Designing an antibody Fv against a Schaalia DUF3107 protein

An aspartate in a target loop stands out at this site: the starting antibody meets it with a salt bridge and with hydrogen bonds from both backbone and side chain. The target is a DUF3107 domain-containing protein from Schaalia.

Target sequence: MNITVGLRAVPREITLDVDMTHDDLFHAVDAALQSGVSLRLSDTRGEKFLFPAQSIGYVQVAAQQKHRVGFSIQ

Starting design: VH: QVQLQQPGAELVKPGASVKLSCKASGYTFTDSAMHWVKQRPGRGLEWIGRIWPEYGITAYNEKFKSKATLQVDKPSSTAYMQLSSLTSEDSAVYYCARTGPRRRTYLGYWGQGTTLTVSS VL: QAVVTQESALTTSPGETVTLTCRSSTGAVTDDHYANWVQEKPDHLFTGLIGGTSKRIPGVPARFSGSLIGDKAALTITGGQTEDEAIYFCALIYGSVWVFGGGTKLTVL

Computed backbone of the complex, before any changes:
Amino acid sequence: MNITVGLRAVPREITLDVDMTHDDLFHAVDAALQSGVSLRLSDTRGEKFLFPAQSIGYVQVAAQQKHRVGFSIQ
Amino acid sequence: QVQLQQPGAELVKPGASVKLSCKASGYTFTDSAMHWVKQRPGRGLEWIGRIWPEYGITAYNEKFKSKATLQVDKPSSTAYMQLSSLTSEDSAVYYCARTGPRRRTYLGYWGQGTTLTVSS
Amino acid sequence: QAVVTQESALTTSPGETVTLTCRSSTGAVTDDHYANWVQEKPDHLFTGLIGGTSKRIPGVPARFSGSLIGDKAALTITGGQTEDEAIYFCALIYGSVWVFGGGTKLTVL
């Protein structure tokens, strides 16, 4: 699932593809924010990300792509 | 070498509690979620719950919410499941299983299971 | 609570292709259920094969593939081998909750 992490006081967003359910992602984000520890994520390529709790502005889950109806070209 | 070591067997009396262990090695313990699964003959597999070691966050199958408690000890890289108020229905093989480091929606790596016998 | 349903048993032969299916009582299986496939061999030897519908776990032979076929998740074994005789469980994820199917006993004759 593609997510975007918005950082406080930094205009650039970080986009990553994580293999987590929606509920599991938000549980991890909530836990990091409530305890003040860093949010640690790994993307599907194995890159690791560490976001200090105080640096997180928002977390956005990308909407699922709708199934497209193909057009015939003859 | 990723290994999840579980005791082979536990024998307990009805009404007691037991704490089953799963010692992880060969990976960073906090990088993967730990799941627990029950198997009884002819009854297939039942998912009990999972714990994220980094945060201590749990999710449970509603059926097991009052039966099982999941915990971790980060320094020893060990996951625990406590089962309370044991009955003969709790006699089963219990597995720990973990996700991979890149993906959290796999049950890729399994322990050999602990056979729990609740005997009066 | 959701029920996940699999064929009780299937028979195949070495070199043949076989497809196991996994149905949800709640409706169509989608990528949001993150379908998993797990193999059980004798003496409680469990190995994960597939997760996230179609993603092979590292070290799993290429003859194992996962997909969605109609409203079901599917495990396809292309060119099955005698060592593929096992019980195969699927699991679907509903939010944070995992639900296993009853398992399919695959016999390779």

All structures here are computer models, and all binding effects are predicted from them rather than measured. HC and LC mark the antibody's heavy and light chains, each numbered sequentially. Every design makes its swaps in the working design, the best one so far.

1. HC R102H changes a CDR-H3 arginine that lies against target T44, R45 and G46. Is the predicted binder better, worse or equivalent? Result: Equivalent, so the working design stands. The histidine rests against target S42 and G46, and HC R103 gains a hydrogen bond to the backbone of target T44. This patch apparently does not require arginine's length or charge.

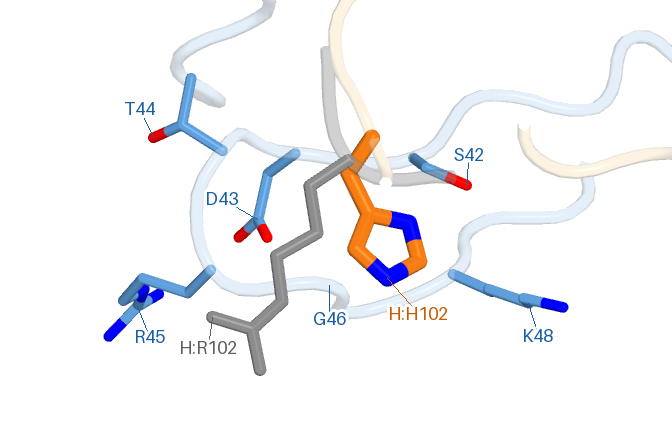
HC R102H beside target S42 to G46 and K48, with the old side chain gray, the new one orange and the target blue. Each close-up shows one of several predicted models, with close polar atoms joined by dashes; the description keeps to bonds found in a majority of the models.

2. In HC Y106D + LC G95A, the tyrosine has no steady target contact, while the glycine's backbone hydrogen-bonds to target T21. In what direction, if any, would the swaps move predicted binding? Result: Downward. The model cannot place the antibody reliably. An added carboxylate may suit this acidic site poorly, or the light-chain loop may need glycine's flexibility.

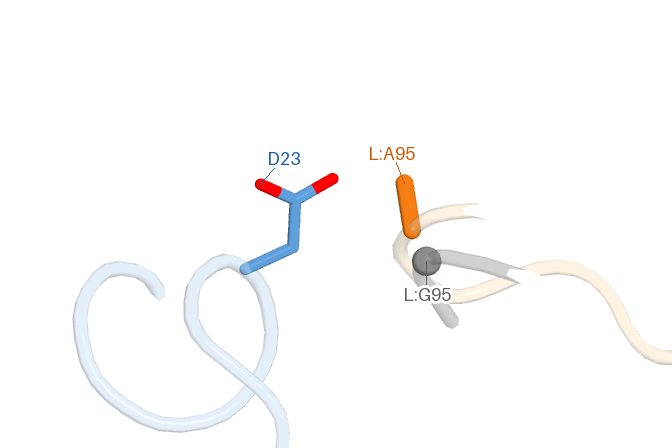
LC G95A near target D23.

3. HC D31R + LC Y34S replaces an aspartate paired with target K48, and a tyrosine that touches target T21 and hydrogen-bonds to the backbone of target M20. Would you expect a stronger or weaker binder? Result: Weaker, by prediction, with no dependable binding geometry. Arginine could repel the lysine, and serine may be too short to stand in for tyrosine.

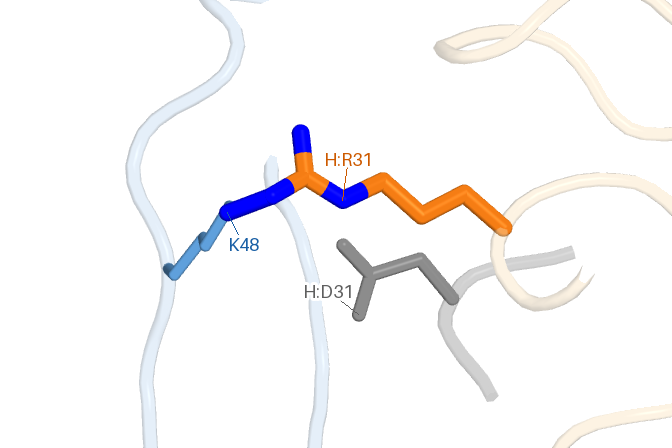
HC D31R near target K48.

4. LC D32G + LC G95I alters residues that hydrogen-bond to target Q64 and T21, respectively. What binding outcome is expected relative to the working design? Result: Likely impaired. The modelled placement is uncertain. Both designs that replace LC G95 lose ground, which suggests little tolerance for a side chain there, but each carries a second swap.

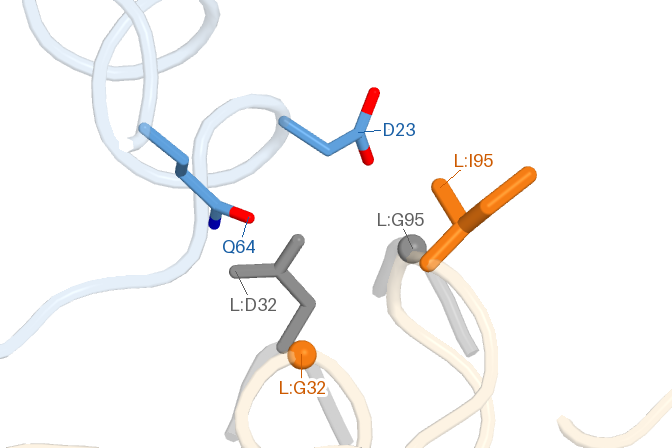
LC D32G + LC G95I with target D23 and Q64.

5. HC Y55N + HC R102H combines the swap from design 1 with one in CDR-H2, where the tyrosine lies along target helix residues A28, A31 and A32 and hydrogen-bonds to the backbone of target R40. Would the pair be worth keeping? Result: Yes, predicted binding improves, and this becomes the working design. The histidine touches target T44 and G46, the asparagine has no steady partner, and HC E54 loses its salt bridge to target R40. Since HC R102H alone is neutral, HC Y55N seems responsible, by itself or together with the histidine. The contacts do not explain the gain.

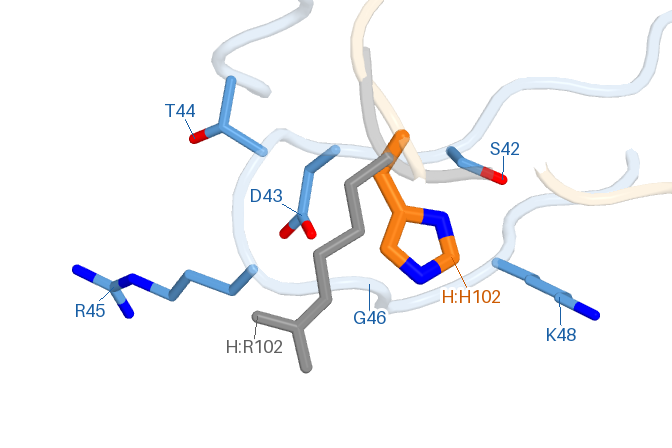
HC R102H with target S42 to G46 and K48.

6. HC D31W + HC R50G replaces the salt-bridge partners of target K48 and D24, respectively. Is this a gain-of-affinity pair? Result: No, predicted affinity falls sharply, and no trustworthy complex emerges. Neither new residue is charged, so the loss of charge pairing is a plausible cause, though the share of each swap is unknown.

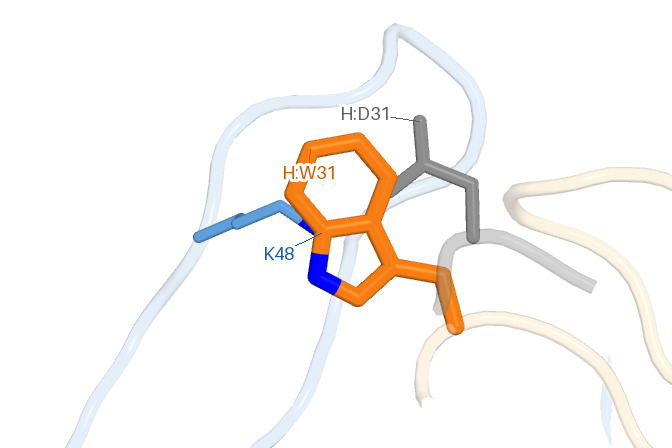
HC D31W near target K48.

7. HC R103Y changes an arginine that rests against target D19 and T44. Is the predicted binder better, worse or equivalent? Result: Far worse, with no reliable placement. This single swap shows that the position matters in the model. A flexible, positive side chain probably suits the acidic target D19 much better than a neutral ring does.

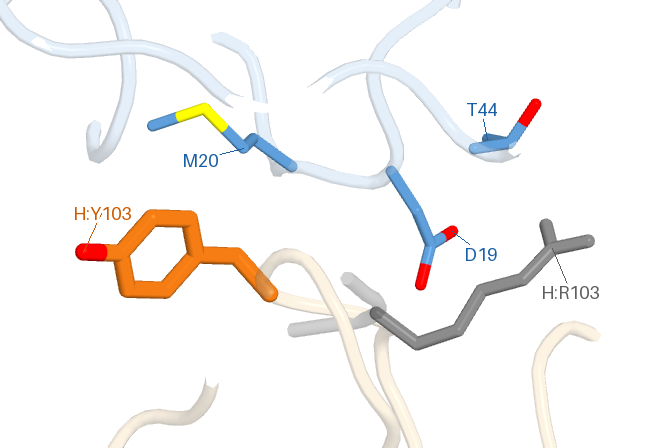
HC R103Y laid onto the earlier design's pose, with target D19, M20 and T44.

8. LC I93F + LC S96T changes a CDR-L3 isoleucine that grazes target T21 and a serine that hydrogen-bonds to target D24. Which way, if at all, would predicted binding move? Result: Steeply downward. The geometry is too uncertain to read new contacts. Both swaps add bulk, so crowding near the start of the target helix is one possibility.

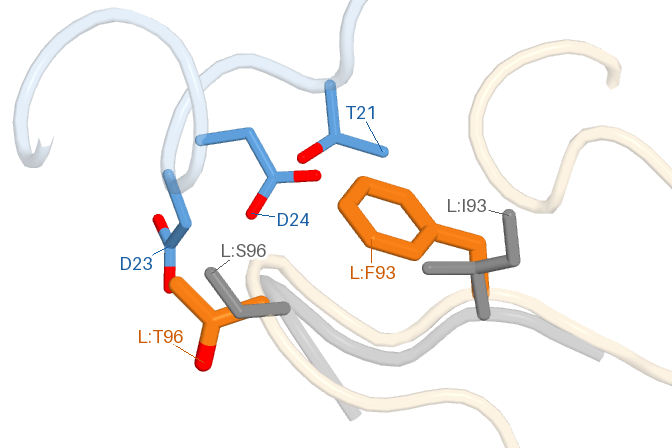
LC I93F + LC S96T laid onto the earlier design's pose, with target T21, D23 and D24.

9. HC H102G + LC S96R replaces the histidine beside target T44 and G46 and the serine bonded to target D24. Would you call the outcome a stronger or weaker binder? Result: Weaker in the prediction. The arginine forms a salt bridge with target D23 and a hydrogen bond with target H27, while the glycine only brushes target D19, M20 and S42. HC R50 and HC W52 also reach target H27, but HC W52 leaves target M20, and HC R103 leaves target D19 and T44. New contacts on the helix apparently cannot repay a looser hold on the target's loops.

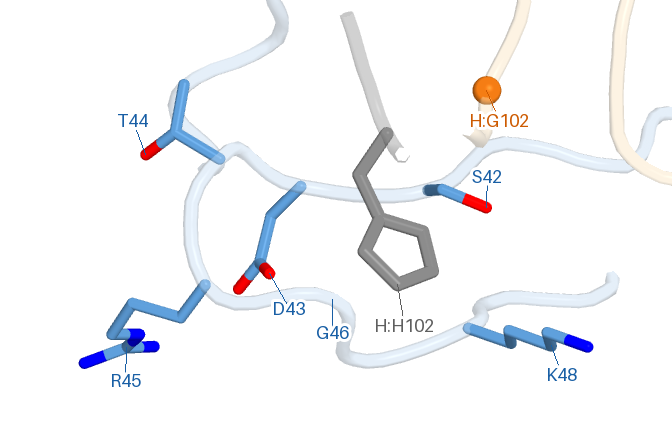
HC H102G with target S42 to G46 and K48.

10. HC H102I + HC R104K changes the same histidine and an arginine that touches target M20 and hydrogen-bonds through its backbone to target D19. What is the expected outcome relative to the working design? Result: Binding is likely much impaired, and the model settles on no clear arrangement. Lysine keeps the charge, so the trouble may lie in its different shape or in isoleucine's branched, nonpolar side chain.

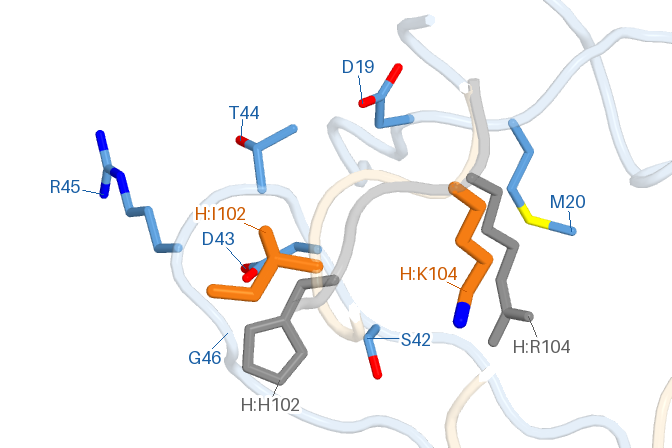
HC H102I + HC R104K with target D19, M20 and S42 to G46.

11. HC Y106L + LC D31N changes two residues without steady target contacts. Would these swaps be worth keeping? Result: Yes, computed binding improves, and this becomes the working design. The leucine lightly touches target D19, while the asparagine still has no steady partner. HC E54 now rests against target R40, and HC R103 hydrogen-bonds to the backbone of target T44. Leucine may help CDR-H3 settle, or removing a negative charge may suit the acidic site; neither swap is tested alone.

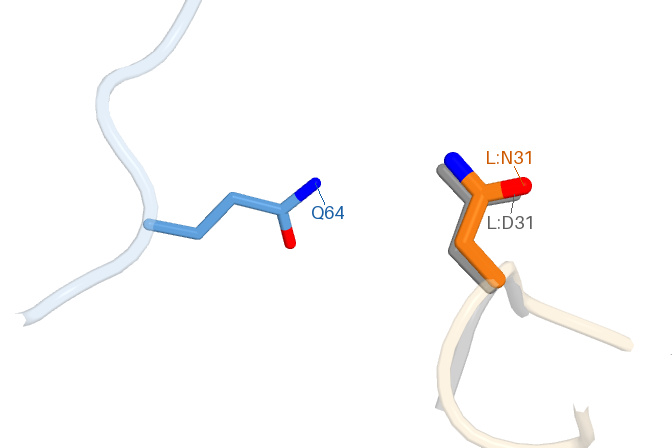
LC D31N with target Q64.

12. HC G100A adds a methyl group to a CDR-H3 residue with no steady target contact. Is this a gain-of-affinity swap? Result: Yes, predicted affinity improves, and the swap joins the working design. The alanine makes no steady contact either. HC R103 gains a salt bridge with target D19 and drops its hydrogen bond to target T44, while LC Y34 loses its bond to target M20. The benefit is probably indirect, with alanine restricting the loop's shape.

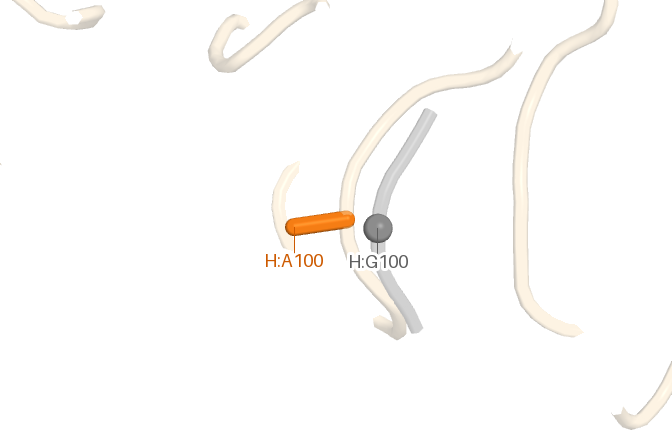
HC G100A, with no target residue close enough to be drawn.

13. HC D31E + HC R50Y changes the residues that form salt bridges with target K48 and D24. Is the predicted binder better, worse or equivalent? Result: Far worse. Glutamate keeps the bridge to target K48, whereas tyrosine touches and hydrogen-bonds to target D24 without pairing its charge. HC I57 gains contact with target H27 and A28, and LC S96 loses a hydrogen bond to target H27. The missing salt bridge is a likely cause, though the longer glutamate may contribute.

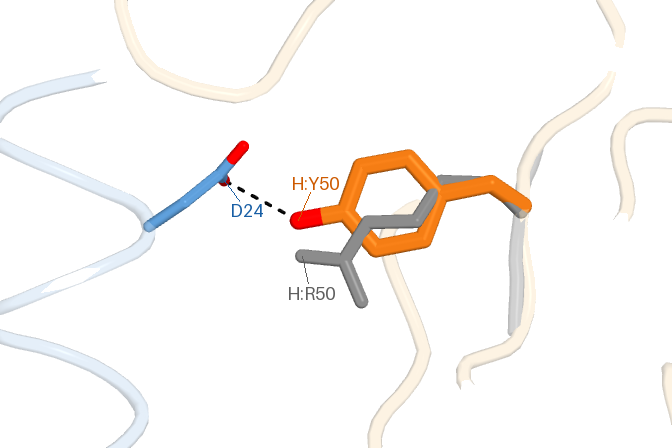
HC R50Y near target D24.

14. HC H102N + HC T105E replaces the histidine, now against target S42 and G46, and a threonine that touches target M20 and hydrogen-bonds to target D19 through backbone and side chain. In what direction, if any, would predicted binding move? Result: Far downward, with no credible placement. Glutamate would put a negative charge beside target D19, which may explain the drop, but the asparagine's part is unknown.

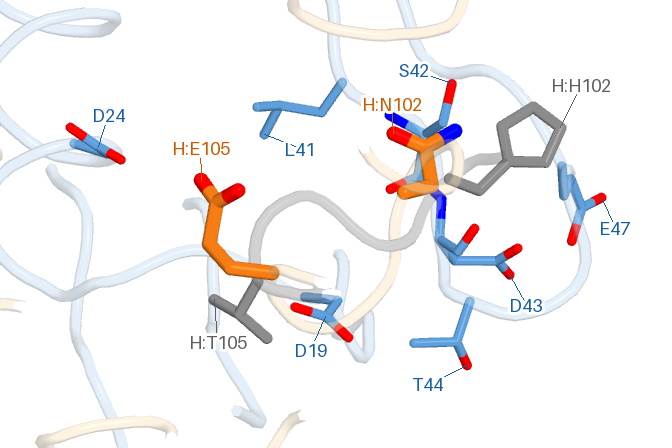
HC H102N + HC T105E laid onto the earlier design's pose, with target residues including D19, D24, S42 and T44.

15. LC Y34S + LC S96A changes the tyrosine against target T21 and the serine that hydrogen-bonds to target D24 and H27. Would you expect a stronger or weaker binder? Result: Much weaker, by prediction, and the complex is poorly defined. Losing the ring's surface, the serine's hydroxyl or both could undermine the light chain's hold.

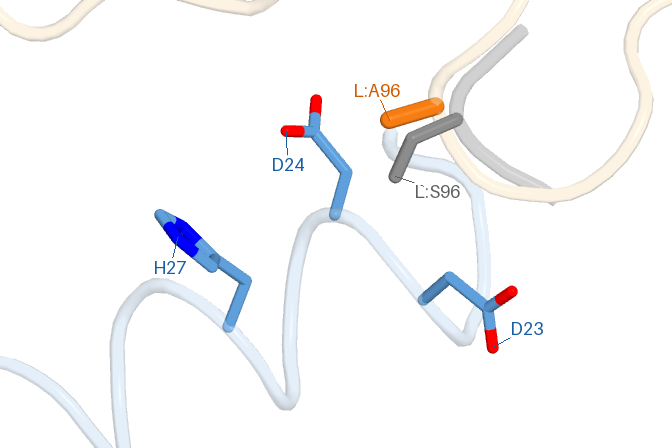
LC S96A with target D23, D24 and H27.

The best overall is design 12, which carries HC Y55N + HC G100A + HC R102H + HC Y106L + LC D31N. It is predicted to bind far better than the start, and its modelled interface is moderately confident.

Final design: VH: QVQLQQPGAELVKPGASVKLSCKASGYTFTDSAMHWVKQRPGRGLEWIGRIWPENGITAYNEKFKSKATLQVDKPSSTAYMQLSSLTSEDSAVYYCARTAPHRRTLLGYWGQGTTLTVSS VL: QAVVTQESALTTSPGETVTLTCRSSTGAVTNDHYANWVQEKPDHLFTGLIGGTSKRIPGVPARFSGSLIGDKAALTITGGQTEDEAIYFCALIYGSVWVFGGGTKLTVL

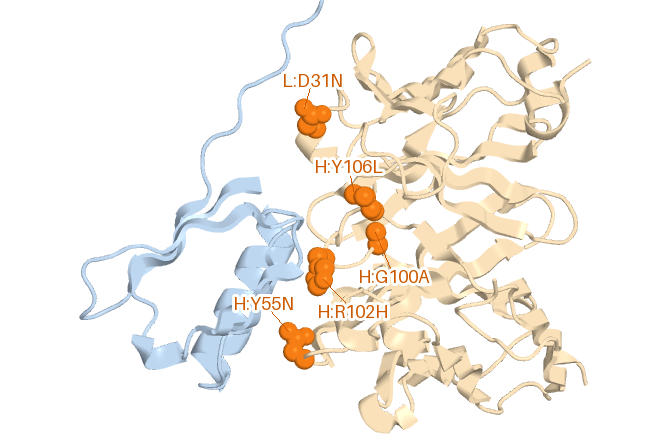
The final complex, with the target pale blue, the antibody pale orange and the side chains that differ from the start as orange spheres.

The predictions favor a binder that holds target D19 and M20 through CDR-H3, using arginine at HC 103, the backbone of HC R104 and a small hydroxyl side chain at HC 105. Around this they favor matched charges: HC R50 with target D24, HC D31 with target K48, and HC E54 with target R40. HC W52 and HC I57 supply nonpolar surface along the helix. LC Y34, LC I93 and LC G95 surround target T21, and the small, polar LC S96 bonds to target D24 and H27. Histidine and arginine appear comparable at HC 102.

The predicted gains come with changes around this core: alanine at HC 100 and, in paired swaps, smaller residues at HC 55 and HC 106 and a neutral one at LC 31. Most losses also come from paired swaps, so lessons about single positions are tentative. With that caution, the predictions argue against tyrosine at HC 103, negative charge beside target D19, removing the charges at HC 31 and HC 50, shrinking LC Y34 and adding bulk to CDR-L3.